The starting design was an antibody Fv whose two chains lay against an EfeO-type cupredoxin-like domain-containing protein from an Eisenbacteria bacterium. Every structure and binding outcome described here came from computation, not measurement.

Target sequence: MRTRKWLGYGLMAAIAVLPLVACNRTHSNQTAGGEVHVDVTDKGFEPADVIIPAAQPVTLVMTRKTDQTCAKSVEFASLQKSYPLPLNQPIRIELPASQKGVLSYECGMHMLTGRVIVQ

Starting design: VH: EVQLLESGGGLVQPGGSLRLSCAASGFTFSSYWMMWVRQAPGKGLEWVSSISRVGLLTFYADTVKGRFTISRDNSKNTLYLQMNSLRAEDTAVYYCARLAEVGSSAIDYWGQGTLVTVSS VL: QSALTQPASVSGSPGQSITISCTGTSSDAGGFIGVSWYQQHPGKAPKLMIYDVSKRPSGVSNRFSGSKSGNTASLTISGLQAEDEADYYCSSADSNDNFVFGTGTKVTVL

In silico complex, binder last:
Amino acid sequence: MRTRKWLGYGLMAAIAVLPLVACNRTHSNQTAGGEVHVDVTDKGFEPADVIIPAAQPVTLVMTRKTDQTCAKSVEFASLQKSYPLPLNQPIRIELPASQKGVLSYECGMHMLTGRVIVQ
Amino acid sequence: EVQLLESGGGLVQPGGSLRLSCAASGFTFSSYWMMWVRQAPGKGLEWVSSISRVGLLTFYADTVKGRFTISRDNSKNTLYLQMNSLRAEDTAVYYCARLAEVGSSAIDYWGQGTLVTVSS
Amino acid sequence: QSALTQPASVSGSPGQSITISCTGTSSDAGGFIGVSWYQQHPGKAPKLMIYDVSKRPSGVSNRFSGSKSGNTASLTISGLQAEDEADYYCSSADSNDNFVFGTGTKVTVL
Repeated sequence: MRTRKWLGYGLMAAIAVLPLVACNRTHSNQTAGGEVHVDVTDKGFEPADVIIPAAQPVTLVMTRKTDQTCAKSVEFASLQKSYPLPLNQPIRIELPASQKGVLSYECGMHMLTGRVIVQ
Repeated sequence: EVQLLESGGGLVQPGGSLRLSCAASGFTFSSYWMMWVRQAPGKGLEWVSSISRVGLLTFYADTVKGRFTISRDNSKNTLYLQMNSLRAEDTAVYYCARLAEVGSSAIDYWGQGTLVTVSS
Repeated sequence: QSALTQPASVSGSPGQSITISCTGTSSDAGGFIGVSWYQQHPGKAPKLMIYDVSKRPSGVSNRFSGSKSGNTASLTISGLQAEDEADYYCSSADSNDNFVFGTGTKVTVL
């Protein structure tokens, strides 16, 4: 005859105190899934600063929403790369896993600067 | 001290070619956007061309597109303007110009200019 | 490229204030950002006097000031002096990344 004996209170007490991600509220939002989004508007790059984690690849998705901007193209001088930003077309920029620091990008004539802050 | 020194100007016949150079010193050349600006005798300033810090973005006035090519060699601290199919209306003093590093479209330093004369 | 409109000349007496206007067209409205002003004496290269509408570079007299309202930027020279006699150009970038100068203004000190 079977007797079932539960001694089930083992070890549910484990571990679950993970301090979750401490985002810096003064910087732009990160999105789950390794993408961050920047729009080009009449006010410039929105957000002007994006934060990504070090050592992880991230896709920067840039979309120009206006003709009233110098940001028809951008240059990442430290990467020696540039990208056209056609109106209302998302442009995907693959950022490889990077060390901590700041990647700056700019439009022509120095009028607008954006930053990718790697923490 | 920031210095911009243009060279390569001179007299050329219509349809001819010239290459202008601008030797830069006193600053980190590769950190700046650069321009060519011209001024016909007795006339106003006219923007000709701009080039980004590492040379991946170039821009041209409509009056020179297809005829002029801006370039730079950051290892030599030198800006260039290749001018082809020259016309009488290209006669001007050509200035080398540095765009300010702050987020504005301001020219903070100018060379003394080099004269290009296009005449038969 | 479309030039920004400036008056051909402006004059004033020593000690007076003068104002030079710089007007973009509606077709240039998206490019009329970050207005700069340059002074040019005869036979010399231009010199930056004002950038980003109203900011002065180091070494430029506070007698020079800039402002903007709508499509019109203004350069004001207060306490006019003989050495202010020169040509003055405004500049901006347009929405196609073209750099644009104004038509130029000759300032005469009477």

Numbering runs sequentially along each chain, and residues not marked heavy-chain or light-chain belong to the target. CDR-H2 lay along the target's strands at S73–E75 and Q80–S82, while heavy-chain W33 and R53 reached E106. CDR-H3 and the light chain gathered around M109, H110 and M111, and CDR-L3 also met C70 and K72. Each candidate was one swap made on the incumbent, the best design at that point, and was compared with it.

With heavy-chain R53S, the predicted interaction with the target suffered. The CDR-H2 arginine had formed a salt bridge with E106, rested against A77 and hydrogen-bonded to E75 through the backbone. The variant could not be placed reliably, perhaps because serine is too short and lacks the charge to pair with E106.

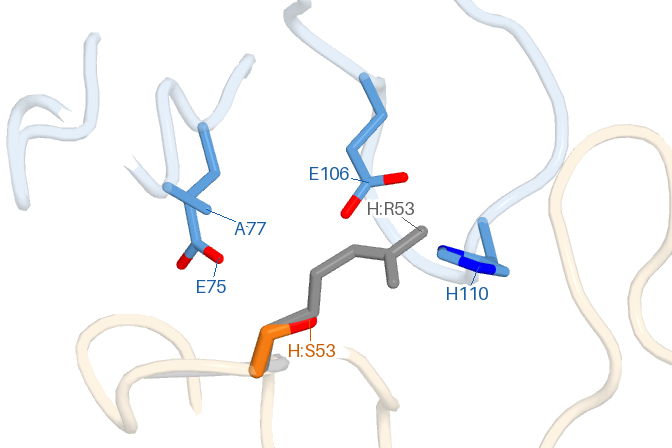
Heavy-chain R53S near target E75, A77, E106 and H110, with the old side chain in gray, the new one in orange and target residues in blue. Throughout, dashed lines are the polar contacts of just the one model drawn; some don't hold up in repeat predictions, and the text doesn't count them.

Next to the incumbent, the light-chain S95G candidate was predicted to bind about equally well. Glycine kept this CDR-L3 position's backbone hydrogen bond to K72, which suggested that the serine side chain added little at this stage. The swap was not retained.

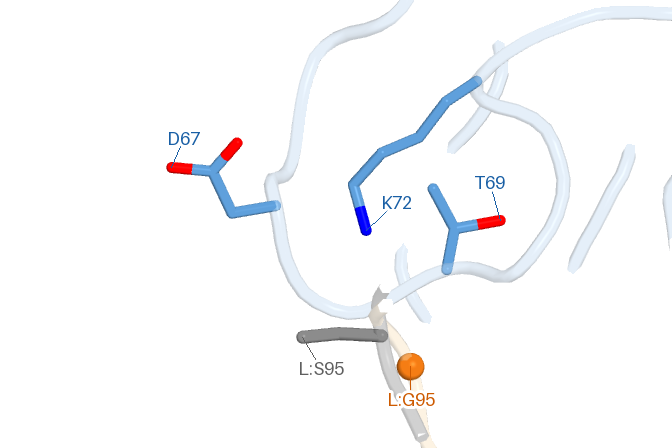
Light-chain S95G with target D67, T69 and K72.

For heavy-chain V54Y, the computed verdict was strongly detrimental. Valine had fitted against E75 and the helical A77, whereas the tyrosine variant had no dependable pose. A large ring may have been hard to accommodate where CDR-H2 ran so close to the target.

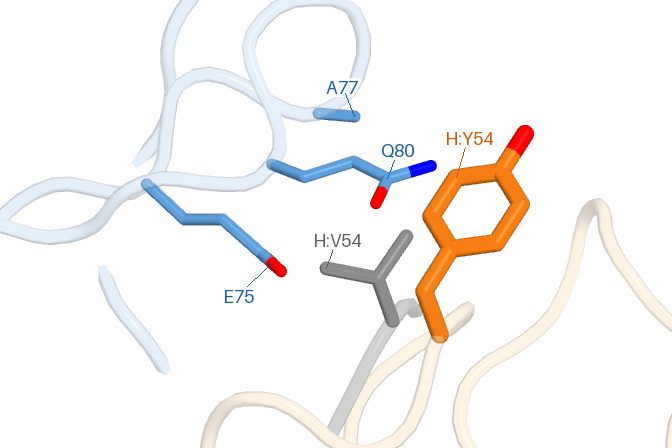
Heavy-chain V54Y with target E75, A77 and Q80.

With heavy-chain L56D in place, the target was predicted to be engaged far worse than by the incumbent. Leucine had lain across Q80, K81 and S82, and its replacement left the binding arrangement uncertain. Aspartate probably gave up useful nonpolar cover of that strand, despite offering a charge opposite to K81.

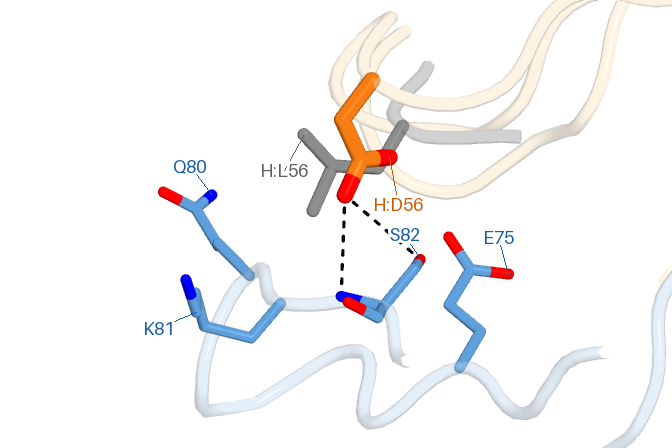
Heavy-chain L56D with target E75, Q80, K81 and S82.

After light-chain A29I, binding was expected to stay roughly level. Neither residue at this CDR-L1 position made steady contact with the target, so the added bulk apparently had nothing to grip. The incumbent stood.

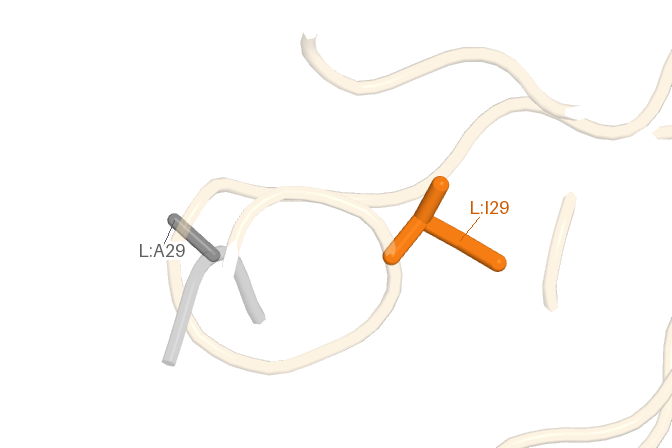
Light-chain A29I, with the old binder laid onto the new pose and no target residue close enough to be drawn.

Heavy-chain R53T weakened the modelled interaction. Like serine, threonine gave no trustworthy pose. Its extra methyl group restores neither the reach nor the charge of arginine, again pointing to the E106 salt bridge as a likely loss.

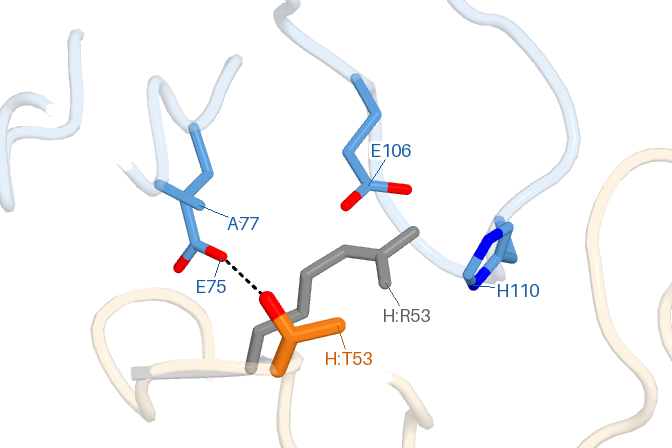
Heavy-chain R53T with target E75, A77, E106 and H110.

The light-chain N98L candidate was predicted to bind worse than the incumbent. This CDR-L3 asparagine had only grazed M109, yet with leucine the complex could not be modelled with confidence. So faint a contact did not explain the result, although asparagine may have helped to shape the loop.

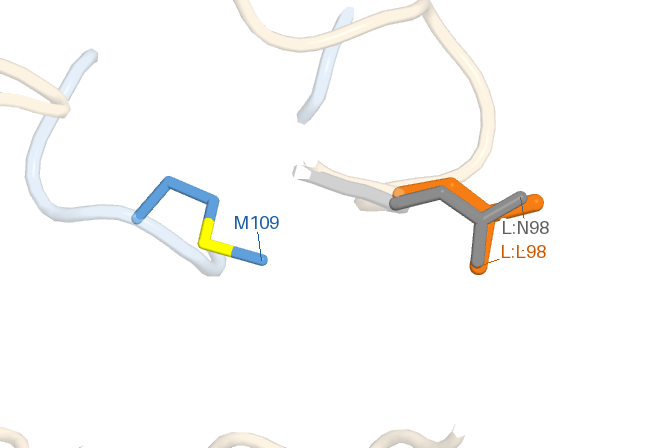
Light-chain N98L beside target M109, with the variant laid onto the earlier design's pose.

Heavy-chain S50L was computed to be essentially inconsequential. Leucine turned a marginal CDR-H2 contact with M109 into a firm one, and heavy-chain F59 also came against that methionine. However, heavy-chain M35 lost touch with M109, and heavy-chain R53 and L57 lost some packing against E106 and S73, respectively. Gains and losses seemed to cancel, and serine was kept.

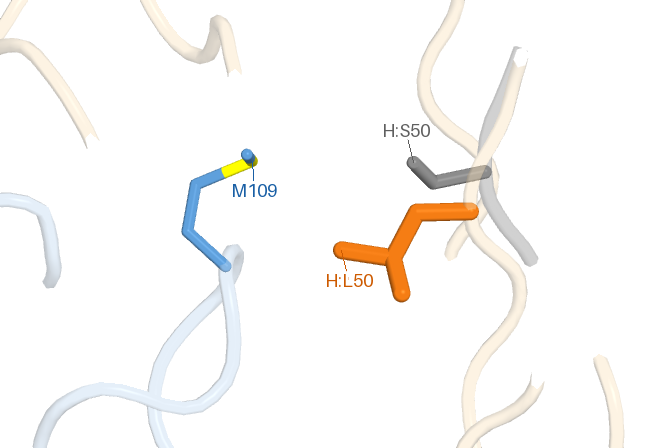
Heavy-chain S50L with target M109.

With light-chain G30D, predicted engagement fell below that of the incumbent. The CDR-L1 glycine had just brushed Q68, and the aspartate variant had no clear placement. The contacts offered little explanation, but a charged side chain may have crowded the target loop or restricted a backbone that needed glycine's freedom.

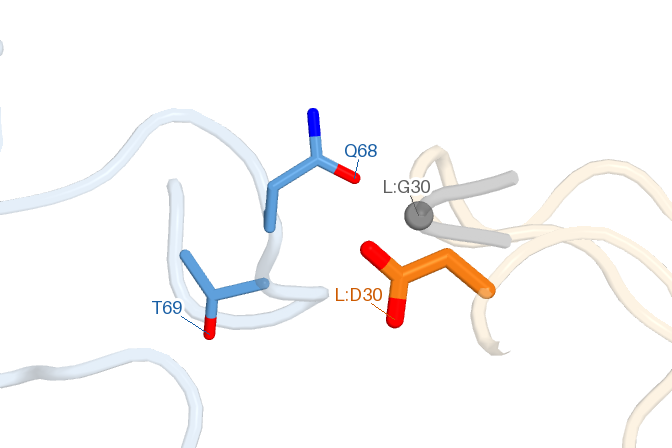
Light-chain G30D with target Q68 and T69.

After heavy-chain L99I, binding was expected to increase. Both residues sat against M109 from CDR-H3, but with isoleucine, heavy-chain V54 gained contact with Q80 and light-chain S95 with T69. Heavy-chain M35 parted from M109 and heavy-chain L57 from S73. Moving the branch point while keeping a hydrophobic side chain may have seated the whole Fv more favorably. This candidate became the incumbent.

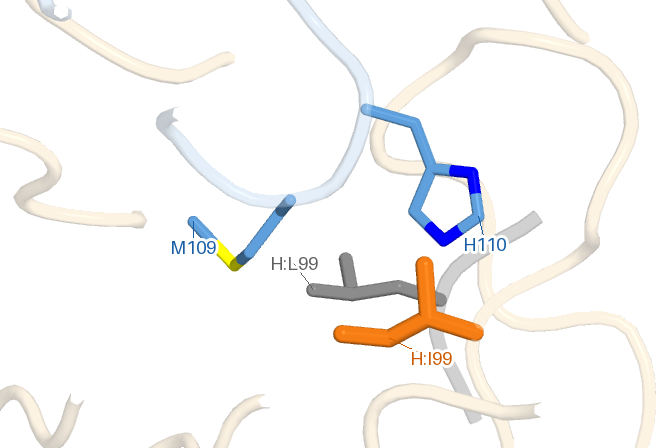
Heavy-chain L99I with target M109 and H110.

When heavy-chain R53S was made on this new background, the predicted interaction suffered badly. Arginine had still been pairing with E106 and touching E75 and A77, and serine again left the pose unresolved. The change in CDR-H3 evidently had not made that anchor dispensable.

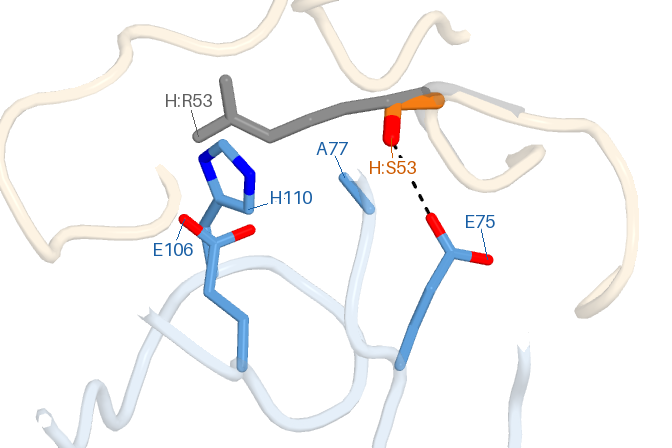
Heavy-chain R53S with target E75, A77, E106 and H110.

Next to the incumbent, heavy-chain L56N was predicted to bind far worse. Leucine's contacts with Q80, K81 and S82 gave way to another unreliable pose. Because neutral asparagine fared poorly just as aspartate had, the loss of hydrophobic surface was a likelier cause than negative charge alone.

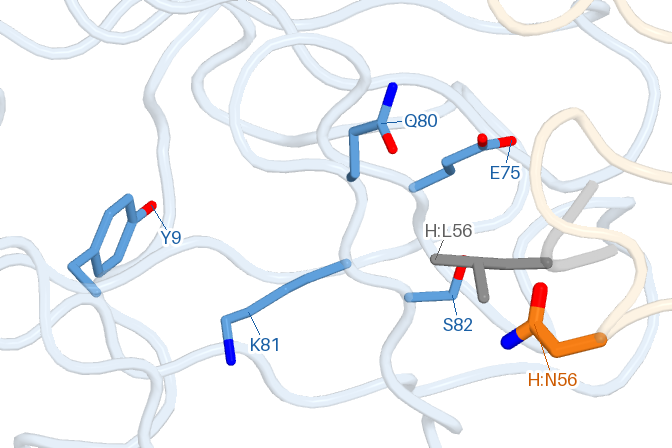
Heavy-chain L56N with target Y9, E75, Q80, K81 and S82.

For heavy-chain S105P, the computed verdict was beneficial. In the incumbent, this CDR-H3 serine only skimmed G108, M109 and M111, whereas proline nestled against both methionines. Its nonpolar ring plausibly suited their side chains, and it may also have stiffened the loop. The swap was carried forward alongside heavy-chain L99I.

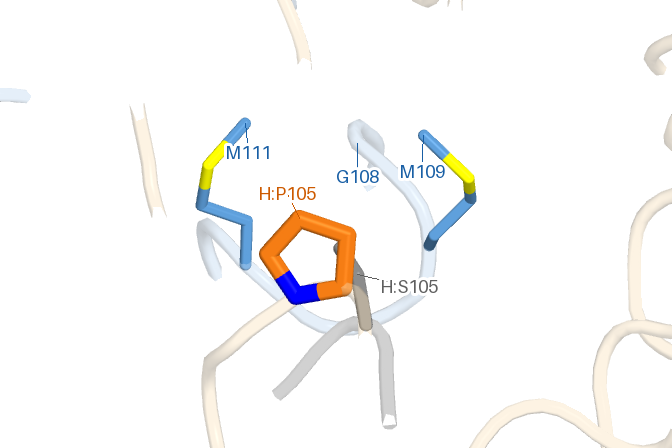
Heavy-chain S105P with target G108, M109 and M111.

With heavy-chain S52M in place, modelled engagement was much poorer. The CDR-H2 serine had hydrogen-bonded to E75, and no credible pose emerged with methionine. The longer side chain lacks a hydroxyl to donate that bond and probably crowded the strand as well.

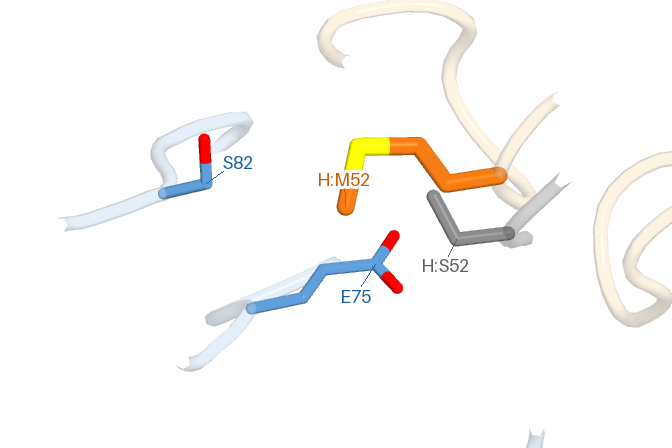
Heavy-chain S52M with target E75 and S82.

When heavy-chain V54Y was tried on the current incumbent, binding was expected to decrease sharply. This time a pose was obtained. Tyrosine still touched A77 and Q80 but lost both the packing and the backbone hydrogen bond that valine had made with E75. Nearby, heavy-chain R53 left A77, heavy-chain L56 shifted from S82 to E75, and heavy-chain L57 took up S82. The ring appeared to push CDR-H2 out of its close fit, consistent with the earlier tyrosine result.

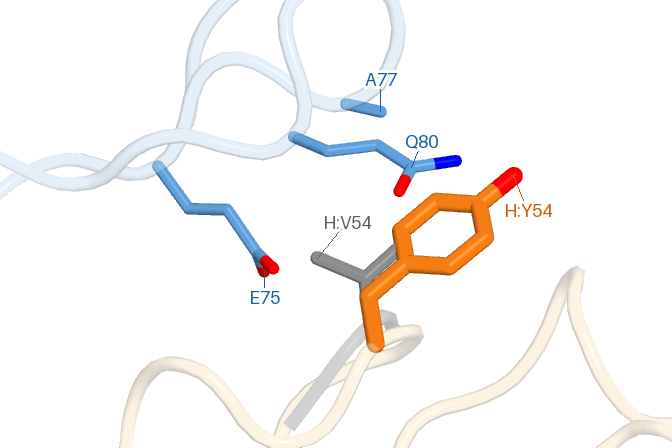
Heavy-chain V54Y with target E75, A77 and Q80.

With heavy-chain E101D, the predicted interaction benefited. Both acids lay against H110 from CDR-H3, so the contacts did not account for the gain. Aspartate, one methylene shorter, may have held the same charge beside the histidine with less flexibility. It joined the two earlier swaps in the incumbent.

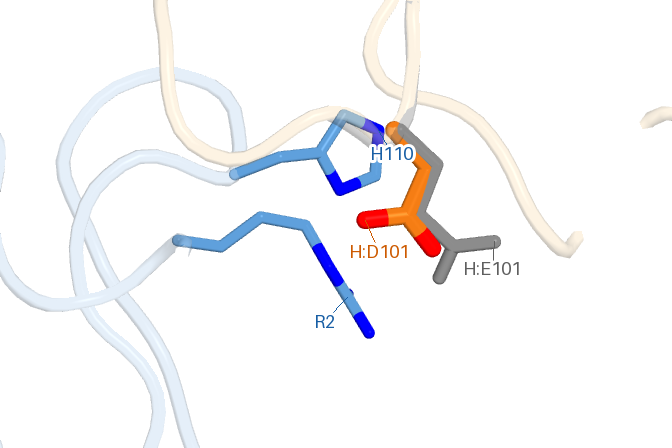
Heavy-chain E101D near target R2 and H110, with the old binder laid onto the new pose.

The light-chain D97Y candidate was predicted to bind worse than the incumbent. This CDR-L3 aspartate had only lightly touched C70, G108 and M109, while tyrosine pressed against C70, G108 and M111 and hydrogen-bonded to the G108 backbone. Heavy-chain W33 also gained packing with E106. However, light-chain S95 lost its backbone hydrogen bond to K72, heavy-chain P105 left M109, and heavy-chain V54 left Q80. The new contacts seemed to cost more than they supplied, and aspartate was kept.

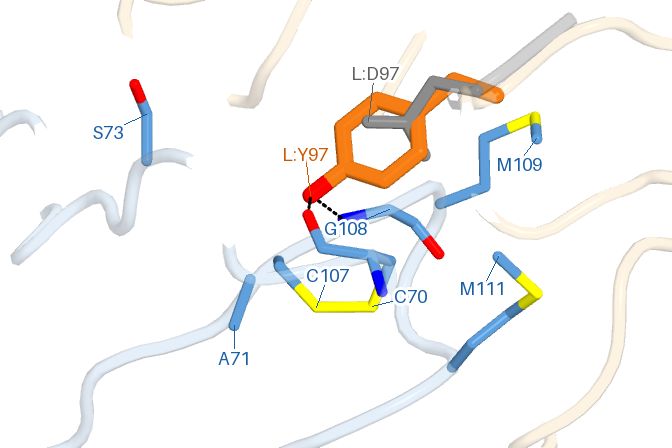
Light-chain D97Y with target C70, A71, S73, C107, G108, M109 and M111.

The best design overall therefore carried heavy-chain L99I, E101D and S105P, all in CDR-H3, with the light chain unchanged. It was predicted to bind far better than the starting design, and its interface was modelled with confidence.

Final design: VH: EVQLLESGGGLVQPGGSLRLSCAASGFTFSSYWMMWVRQAPGKGLEWVSSISRVGLLTFYADTVKGRFTISRDNSKNTLYLQMNSLRAEDTAVYYCARIADVGSPAIDYWGQGTLVTVSS VL: QSALTQPASVSGSPGQSITISCTGTSSDAGGFIGVSWYQQHPGKAPKLMIYDVSKRPSGVSNRFSGSKSGNTASLTISGLQAEDEADYYCSSADSNDNFVFGTGTKVTVL

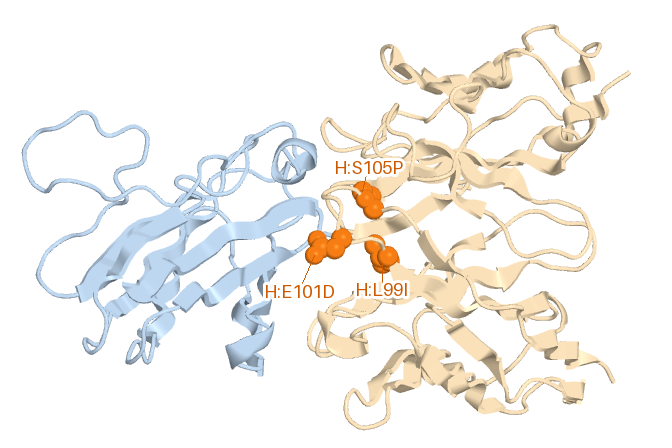
The whole final complex, with the target in pale blue, the binder in pale orange and side chains that differ from the start as orange spheres.

Taken together, the predictions favored a binder that held the target's strands with a closely fitted CDR-H2. That meant a small hydrogen-bonding side chain at heavy-chain 52 for E75, a long positive one at 53 for E106, a compact one at 54 beside A77, and a hydrophobic one at 56 across Q80–S82. Around M109, H110 and M111, they favored isoleucine at heavy-chain 99, a short acid at 101 and proline at 105. Heavy-chain W33 and light-chain I33 and F99 also lined this patch, though they were never varied, and light-chain S95 and N96 hydrogen-bonded to K72.

The predictions argued against short neutral residues at heavy-chain 53, polar ones at 56, and bulky ones at heavy-chain 52 and 54 or light-chain 97. They also favored leaving light-chain G30 and N98 alone, despite their modest contacts. Modest changes of shape in CDR-H3 improved predicted binding, whereas larger side chains that won contacts by displacing their neighbors did not.